The target is a DUF4440 domain-containing protein from Caenorhabditis.

Target sequence: MASYTAQQAEAALKPQFDVYAKAVDDEKWDVVEGFYHPNGVLVHKDKECTFGNKAITAYLAKFAEGTGKSVATVSNAKYEGAGDYLIITADFSADTEKAGTVKGKFLQIWKKEGDRHLVFHDEFEITA

Starting minibinder sequence: SEDVDERDLPAVGRQILAALIEAYYAAQRQGPALGRAYYESIVRSFEQEGTPESRAIAAALRRRLGR

Modelled complex:
Amino acid sequence: MASYTAQQAEAALKPQFDVYAKAVDDEKWDVVEGFYHPNGVLVHKDKECTFGNKAITAYLAKFAEGTGKSVATVSNAKYEGAGDYLIITADFSADTEKAGTVKGKFLQIWKKEGDRHLVFHDEFEITA
Amino acid sequence: SEDVDERDLPAVGRQILAALIEAYYAAQRQGPALGRAYYESIVRSFEQEGTPESRAIAAALRRRLGR
Repeated sequence: MASYTAQQAEAALKPQFDVYAKAVDDEKWDVVEGFYHPNGVLVHKDKECTFGNKAITAYLAKFAEGTGKSVATVSNAKYEGAGDYLIITADFSADTEKAGTVKGKFLQIWKKEGDRHLVFHDEFEITA
Repeated sequence: SEDVDERDLPAVGRQILAALIEAYYAAQRQGPALGRAYYESIVRSFEQEGTPESRAIAAALRRRLGR
């Protein structure tokens, strides 16, 4: 498996991650669905998991109904990559309309499919 | 059969494998049918990639989860 330096992994993933993250903030669920792999998984650590791009998007939309409008800030991002896989791990903090400030950690594995990478594994944990 | 060499996976590959196994157990906690569906999906995905590293991940998944 050919490996990336951290700088190479960031250059390969961050532009698409930023588009994805803004789409989530803007609640553009058709765009968000397009970032998830059809066989992808969303794991709310120690709570539940959701399979498939359509179900994951519905889950996120329902989550957003509960929080109201929010804008997430990502910090402490670390990028890794090898072969067809790119990984981001990071902290998030979101100021929400209905649920106050929500903070946590996440890990996403993006898997190459043709000319693009799709989120194949998305795992998060709410810490505050 | 006992010697699927996870130490032959690069560090990123081992990180991917660990994350997939955690997701499997999360799915199993929700229901055995979900766990089986997730297992079959990830094994098929990694076997269909056709690279030695992806097949090694699939083999490790089969050994640890598939019995």

All structures and effects described here come from computation, and none has been measured by experiment.

We begin with Ile42Ala, in the binder's second helix, where isoleucine rests against target Phe120. Predicted binding holds steady versus the starting design, which remains the incumbent, the design to beat. Alanine only grazes the ring, so this contact seems to contribute little.

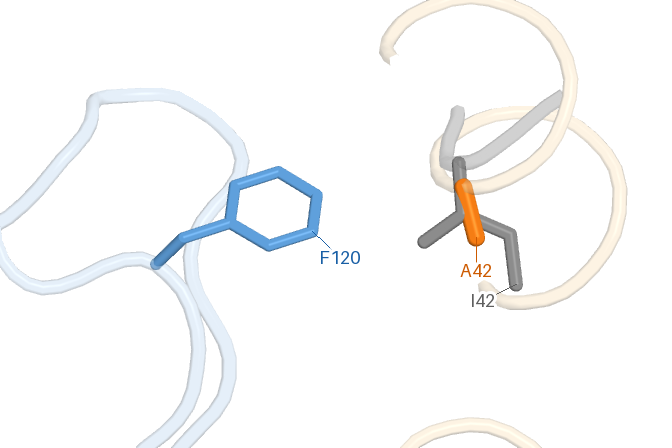
Ile42Ala beside target Phe120, with the old side chain gray, the new one orange and the target blue. Throughout, dashed lines are the polar contacts of just the one model drawn; the text follows the consensus of the predictions, so the two can differ.

The next mutant is Tyr38Phe/Glu53Arg. Tyr38, in helix 2, lies against target Val41 and Phe51, while Glu53, in helix 3, touches target Met1 and hydrogen-bonds to its backbone. Modelled binding goes down, and neither swap is kept. The mutant cannot be placed reliably on the target, and this pair alone cannot tell us which swap is responsible.

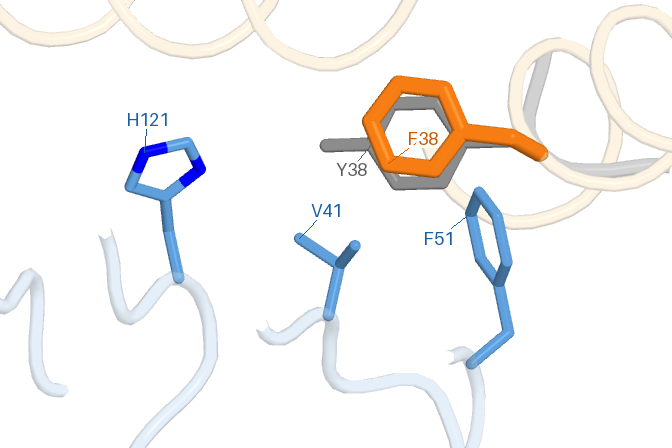
Tyr38Phe with target Val41, Phe51 and His121.

Arg29Trp replaces a helix 1 residue that just brushes target Asp46. The swap makes predicted binding no different, so arginine stays. Tryptophan merely skims target Lys47, apparently finding nowhere to bury its ring.

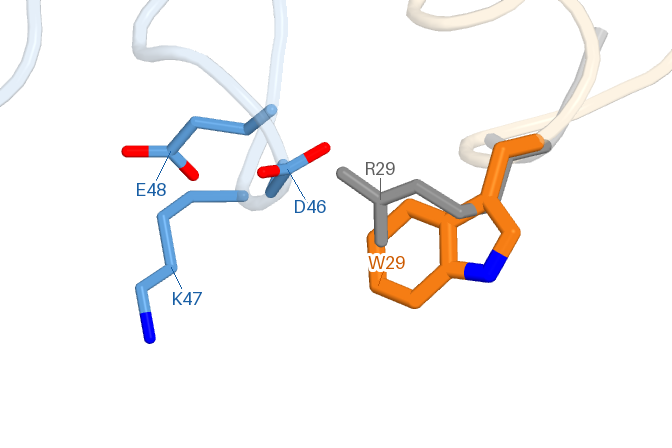
Arg29Trp near target Asp46, Lys47 and Glu48.

Gln15Ala shortens a helix 1 side chain that hydrogen-bonds to target Glu80 and touches target Ile87. Predicted affinity stays about the same, and the incumbent stands. Alanine makes no lasting contact, which suggests that both interactions are dispensable.

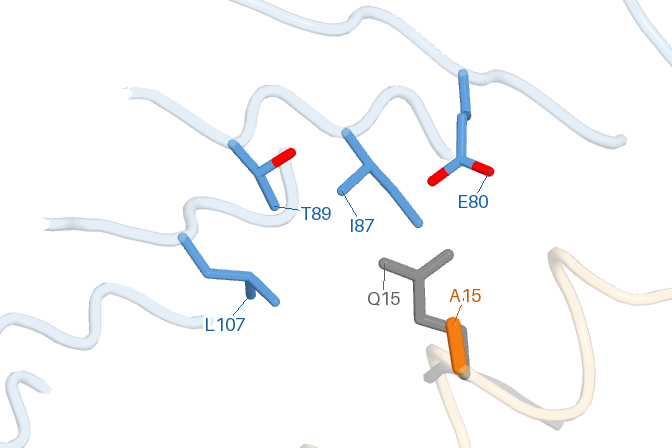
Gln15Ala with target Glu80, Ile87, Thr89 and Leu107.

Leu20Tyr/Leu34His changes two leucines, the first in helix 1 against target Phe120, the second in helix 2 against target Phe51. Computed binding holds level with the incumbent, and the pair is set aside. Tyr20 hydrogen-bonds to the backbone of target Phe120 and contacts both that residue and neighboring His121. His34 still meets target Phe51, but binder Ala27 no longer does, so gains and losses may cancel.

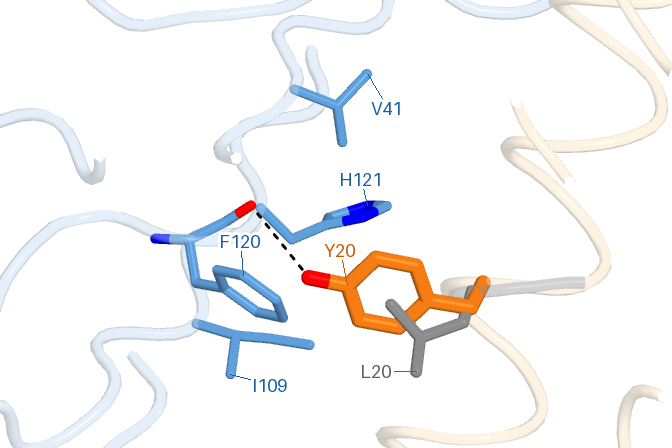
Leu20Tyr among target Val41, Ile109, Phe120 and His121.

Ala23Gly removes a helix 1 methyl group in glancing contact with target Val41, Val43 and His121. Predicted binding goes up, and this mutant becomes the incumbent. Glycine itself hardly engages the target, but contacts move elsewhere. Binder Phe46 and Thr51 reach target Met1, the latter by a hydrogen bond to its backbone. Binder Val12 trades target Gly81 for Glu80, and binder Gln15 releases target Glu80 and Ile87. Glycine usually costs helix stability, yet here it may let the helix settle more favorably on the target's strands.

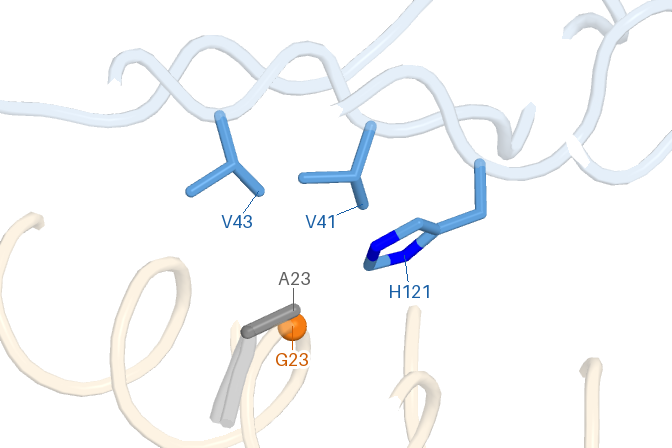
Ala23Gly facing target Val41, Val43 and His121.

With Gly23 in place, Tyr38Leu removes the helix 2 ring that meets target Val41 and Phe51. The swap makes predicted binding weaker and is dropped. No dependable bound arrangement emerges, so we can only suspect that leucine is a poor substitute for tyrosine's reach and shape.

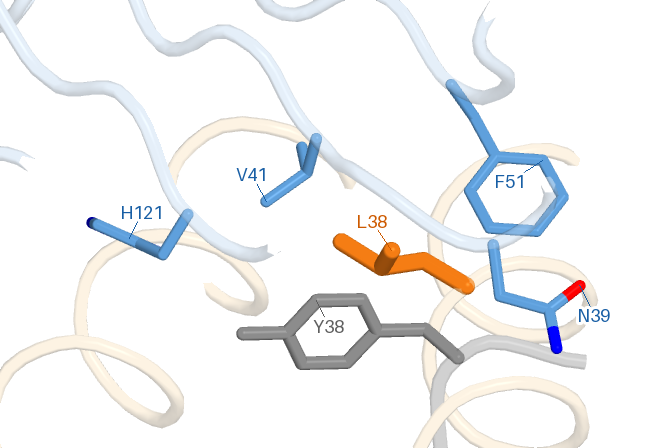
Tyr38Leu with target Asn39, Val41, Phe51 and His121.

Glu53Arg, now alone, reverses the charge of the helix 3 residue that hydrogen-bonds to the backbone of target Met1. Predicted affinity goes down, so glutamate stays. The complex is too uncertain to read, though losing a hydrogen-bond acceptor is a plausible cause. This swap could account for the earlier Tyr38Phe/Glu53Arg result, leaving the effect of Tyr38Phe unknown.

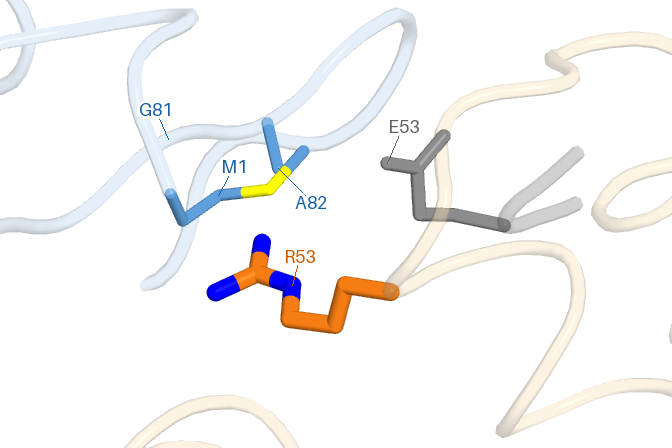
Glu53Arg near target Met1, Gly81 and Ala82.

Leu34Glu/Ser45Asp puts two acids into helix 2, where Leu34 leans on target Phe51 and Ser45 currently hydrogen-bonds to target Tyr85. Modelled binding improves over the incumbent, and both swaps are carried forward. Glu34 preserves the ring contact, while Asp45 forms a salt bridge with target Lys111 despite the nearby negative charge of target Glu113. The bridge is an attractive explanation, but neither swap is tested alone.

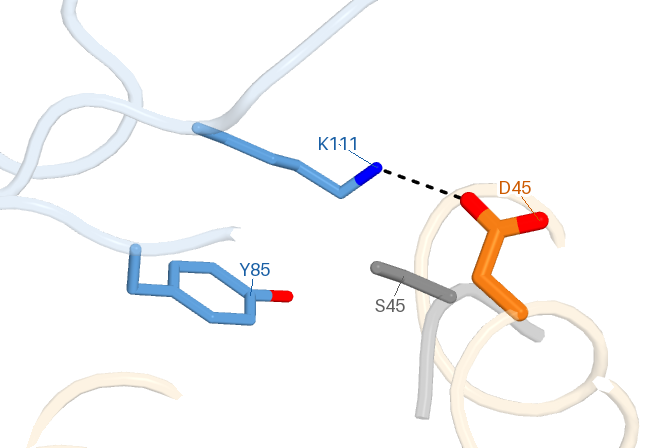
Ser45Asp with target Tyr85 and Lys111.

Glu22Arg changes a helix 1 acid that touches target Val43 and sits close to another acid, target Glu123. Computed binding goes up, giving a new incumbent. Arg22 forms a salt bridge with that glutamate, probably turning repulsion into attraction. Binder Gln30 also gains a hydrogen bond to the backbone of target Cys49, and binder Ser41 one to target Asn39, although binder Tyr38 leaves target Phe51.

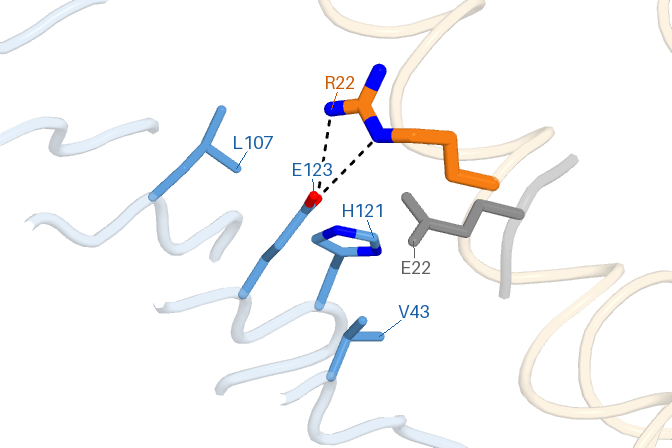
Glu22Arg with target Val43, Leu107, His121 and Glu123.

Gly31Ser alters the loop after helix 1, at a position with no persistent target contact. The swap makes predicted binding weaker, and glycine is retained. Serine also stays clear of the target, while binder Gln30 loses touch with target Phe51. The cause may be indirect, since glycine permits backbone turns that other residues resist.

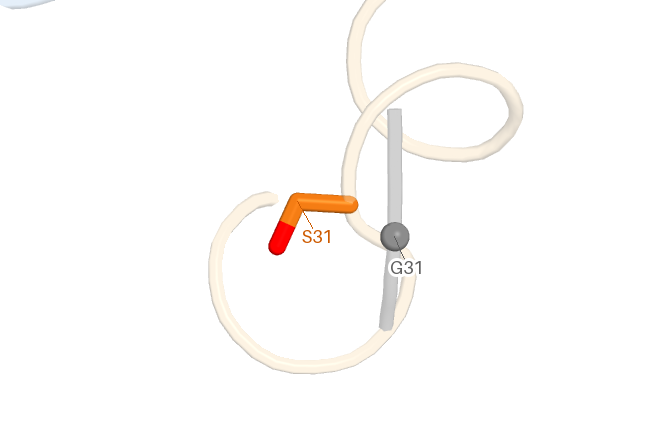
Gly31Ser, with the old binder overlaid on the new pose and no target residue near enough to draw.

Glu2Asp shortens an acid near the binder's amino terminus that has no regular partner on the target. Predicted affinity stays the same, as does the incumbent. Aspartate finds no partner either, as we might expect for a conservative change outside the interface.

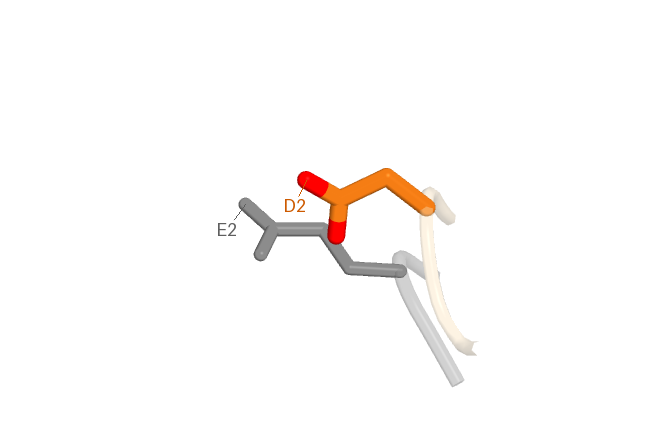
Glu2Asp, with no target residue close enough to show.

Val12Ile enlarges a helix 1 residue that sits against target Ala82. Computed binding holds steady, and valine remains. Isoleucine keeps that contact and adds target Glu80 and Ile87, a reminder that touching more of the target need not improve a design.

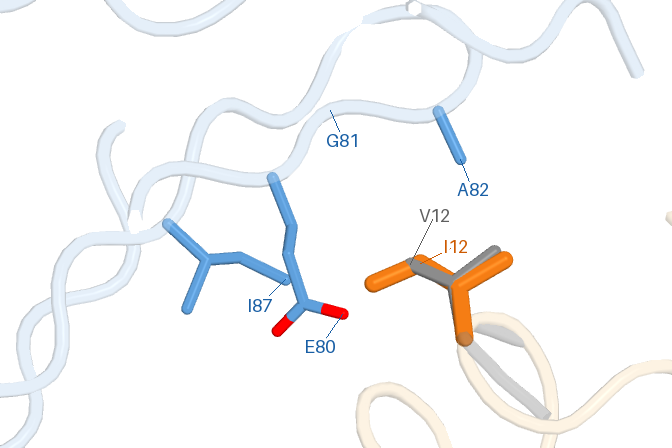
Val12Ile beside target Glu80, Gly81, Ala82 and Ile87.

Glu34Gln neutralizes the helix 2 acid lying on target Phe51. Predicted binding stays put, and the incumbent keeps glutamate. Glutamine meets the same ring, so the charge seems unnecessary. This supports, without proving, the idea that Asp45 drives the gain from Leu34Glu/Ser45Asp.

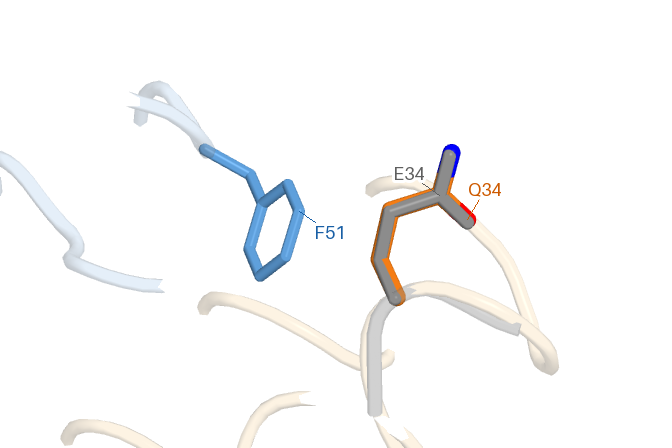
Glu34Gln against target Phe51.

Ala27Trp puts a large ring in helix 1 where a methyl group meets target Phe51. The swap makes predicted binding far weaker and is discarded. Tryptophan still touches that phenylalanine, but binder Glu34 loses it, and binder Ser41 loses its hydrogen bonds to target Asn39 and Lys111. Despite new contacts elsewhere, the added bulk probably disturbs the seating of helix 2.

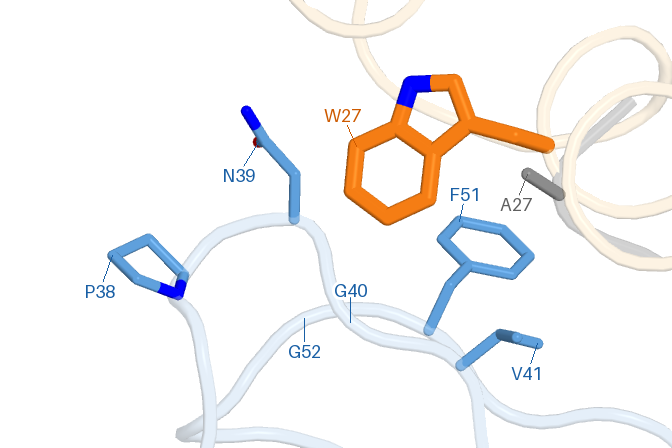
Ala27Trp with target Pro38, Asn39, Gly40, Val41, Phe51 and Gly52.

Ala27Tyr/Phe46Leu changes that same alanine together with a helix 2 ring that contacts target Met1 and Tyr85. Predicted affinity goes down sharply, and the incumbent is unchanged. Tyr27 reaches target Val41, Cys49 and Phe51, hydrogen-bonding to the backbone of the last, while Leu46 makes only faint contacts. The binder shifts, and its Gln30 and Glu34 come off target Phe51. Crowding at position 27 would fit both aromatic swaps, though Phe46Leu may share the blame.

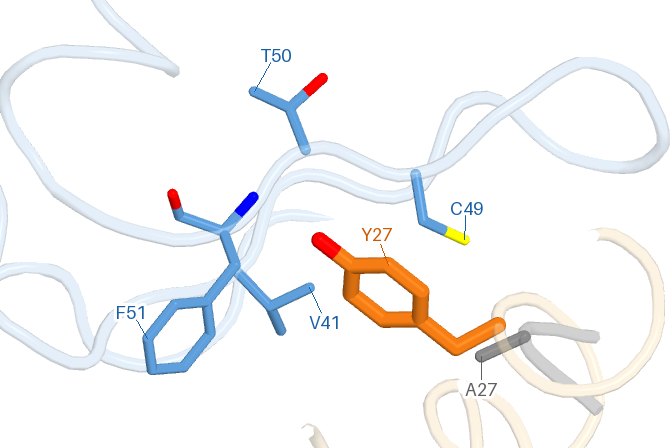
Ala27Tyr with target Val41, Cys49, Thr50 and Phe51, the old binder overlaid on the new pose.

Arg22Met removes the helix 1 charge that pairs with target Glu123. Modelled binding deteriorates versus the incumbent, so arginine stays. Methionine lies along target Val43, His121 and Glu123 but cannot form a salt bridge, and the hydrogen bonds from binder Gln30 to target Cys49 and from binder Ser41 to target Asn39 disappear. Since arginine outperforms both glutamate and methionine, its positive charge probably matters.

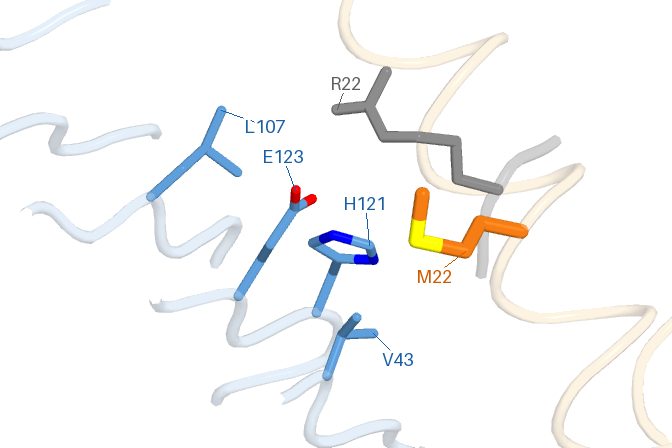
Arg22Met with target Val43, Leu107, His121 and Glu123.

The best design overall is Glu22Arg/Ala23Gly/Leu34Glu/Ser45Asp, which has a confidently modelled interface and is predicted to bind far better than the start.

Final sequence: SEDVDERDLPAVGRQILAALIRGYYAAQRQGPAEGRAYYESIVRDFEQEGTPESRAIAAALRRRLGR

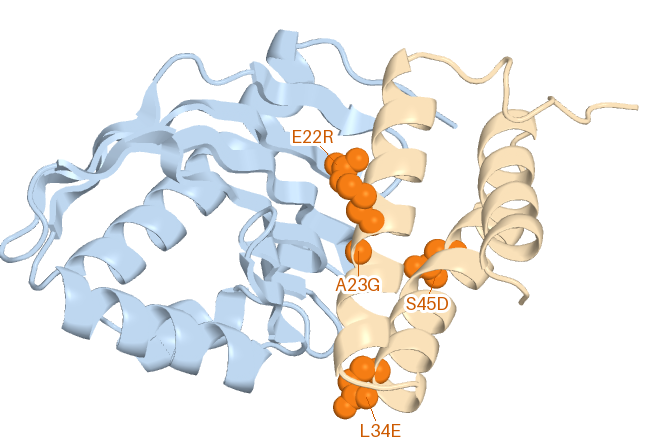
The final complex, with the target pale blue, the binder pale orange and the side chains that differ from the start as orange spheres.

What does this target want? The predictions favor helices laid across its strands, with a largely nonpolar center and complementary charges nearby. Binder Leu20 and Tyr38 cover target Phe120, with Tyr38 also on target Val41, and binder Ile16 and Ala19 meet target Ile87 and His121, respectively. Arginine is favored at binder position 22, opposite target Glu123, and probably aspartate at 45, opposite target Lys111. Binder Gln30 and Ser41 supply hydrogen bonds, while binder Phe46, Thr51 and Glu53 gather around target Met1.

Small residues matter too: the predictions prefer glycine at binder positions 23 and 31 and alanine at 27. Positions 2, 12, 15, 29, 34 and 42 tolerate the single swaps tried without benefiting from them. The choices to avoid are a bulky ring at 27, glutamate or methionine at 22, serine at 31, leucine at 38 and arginine at 53.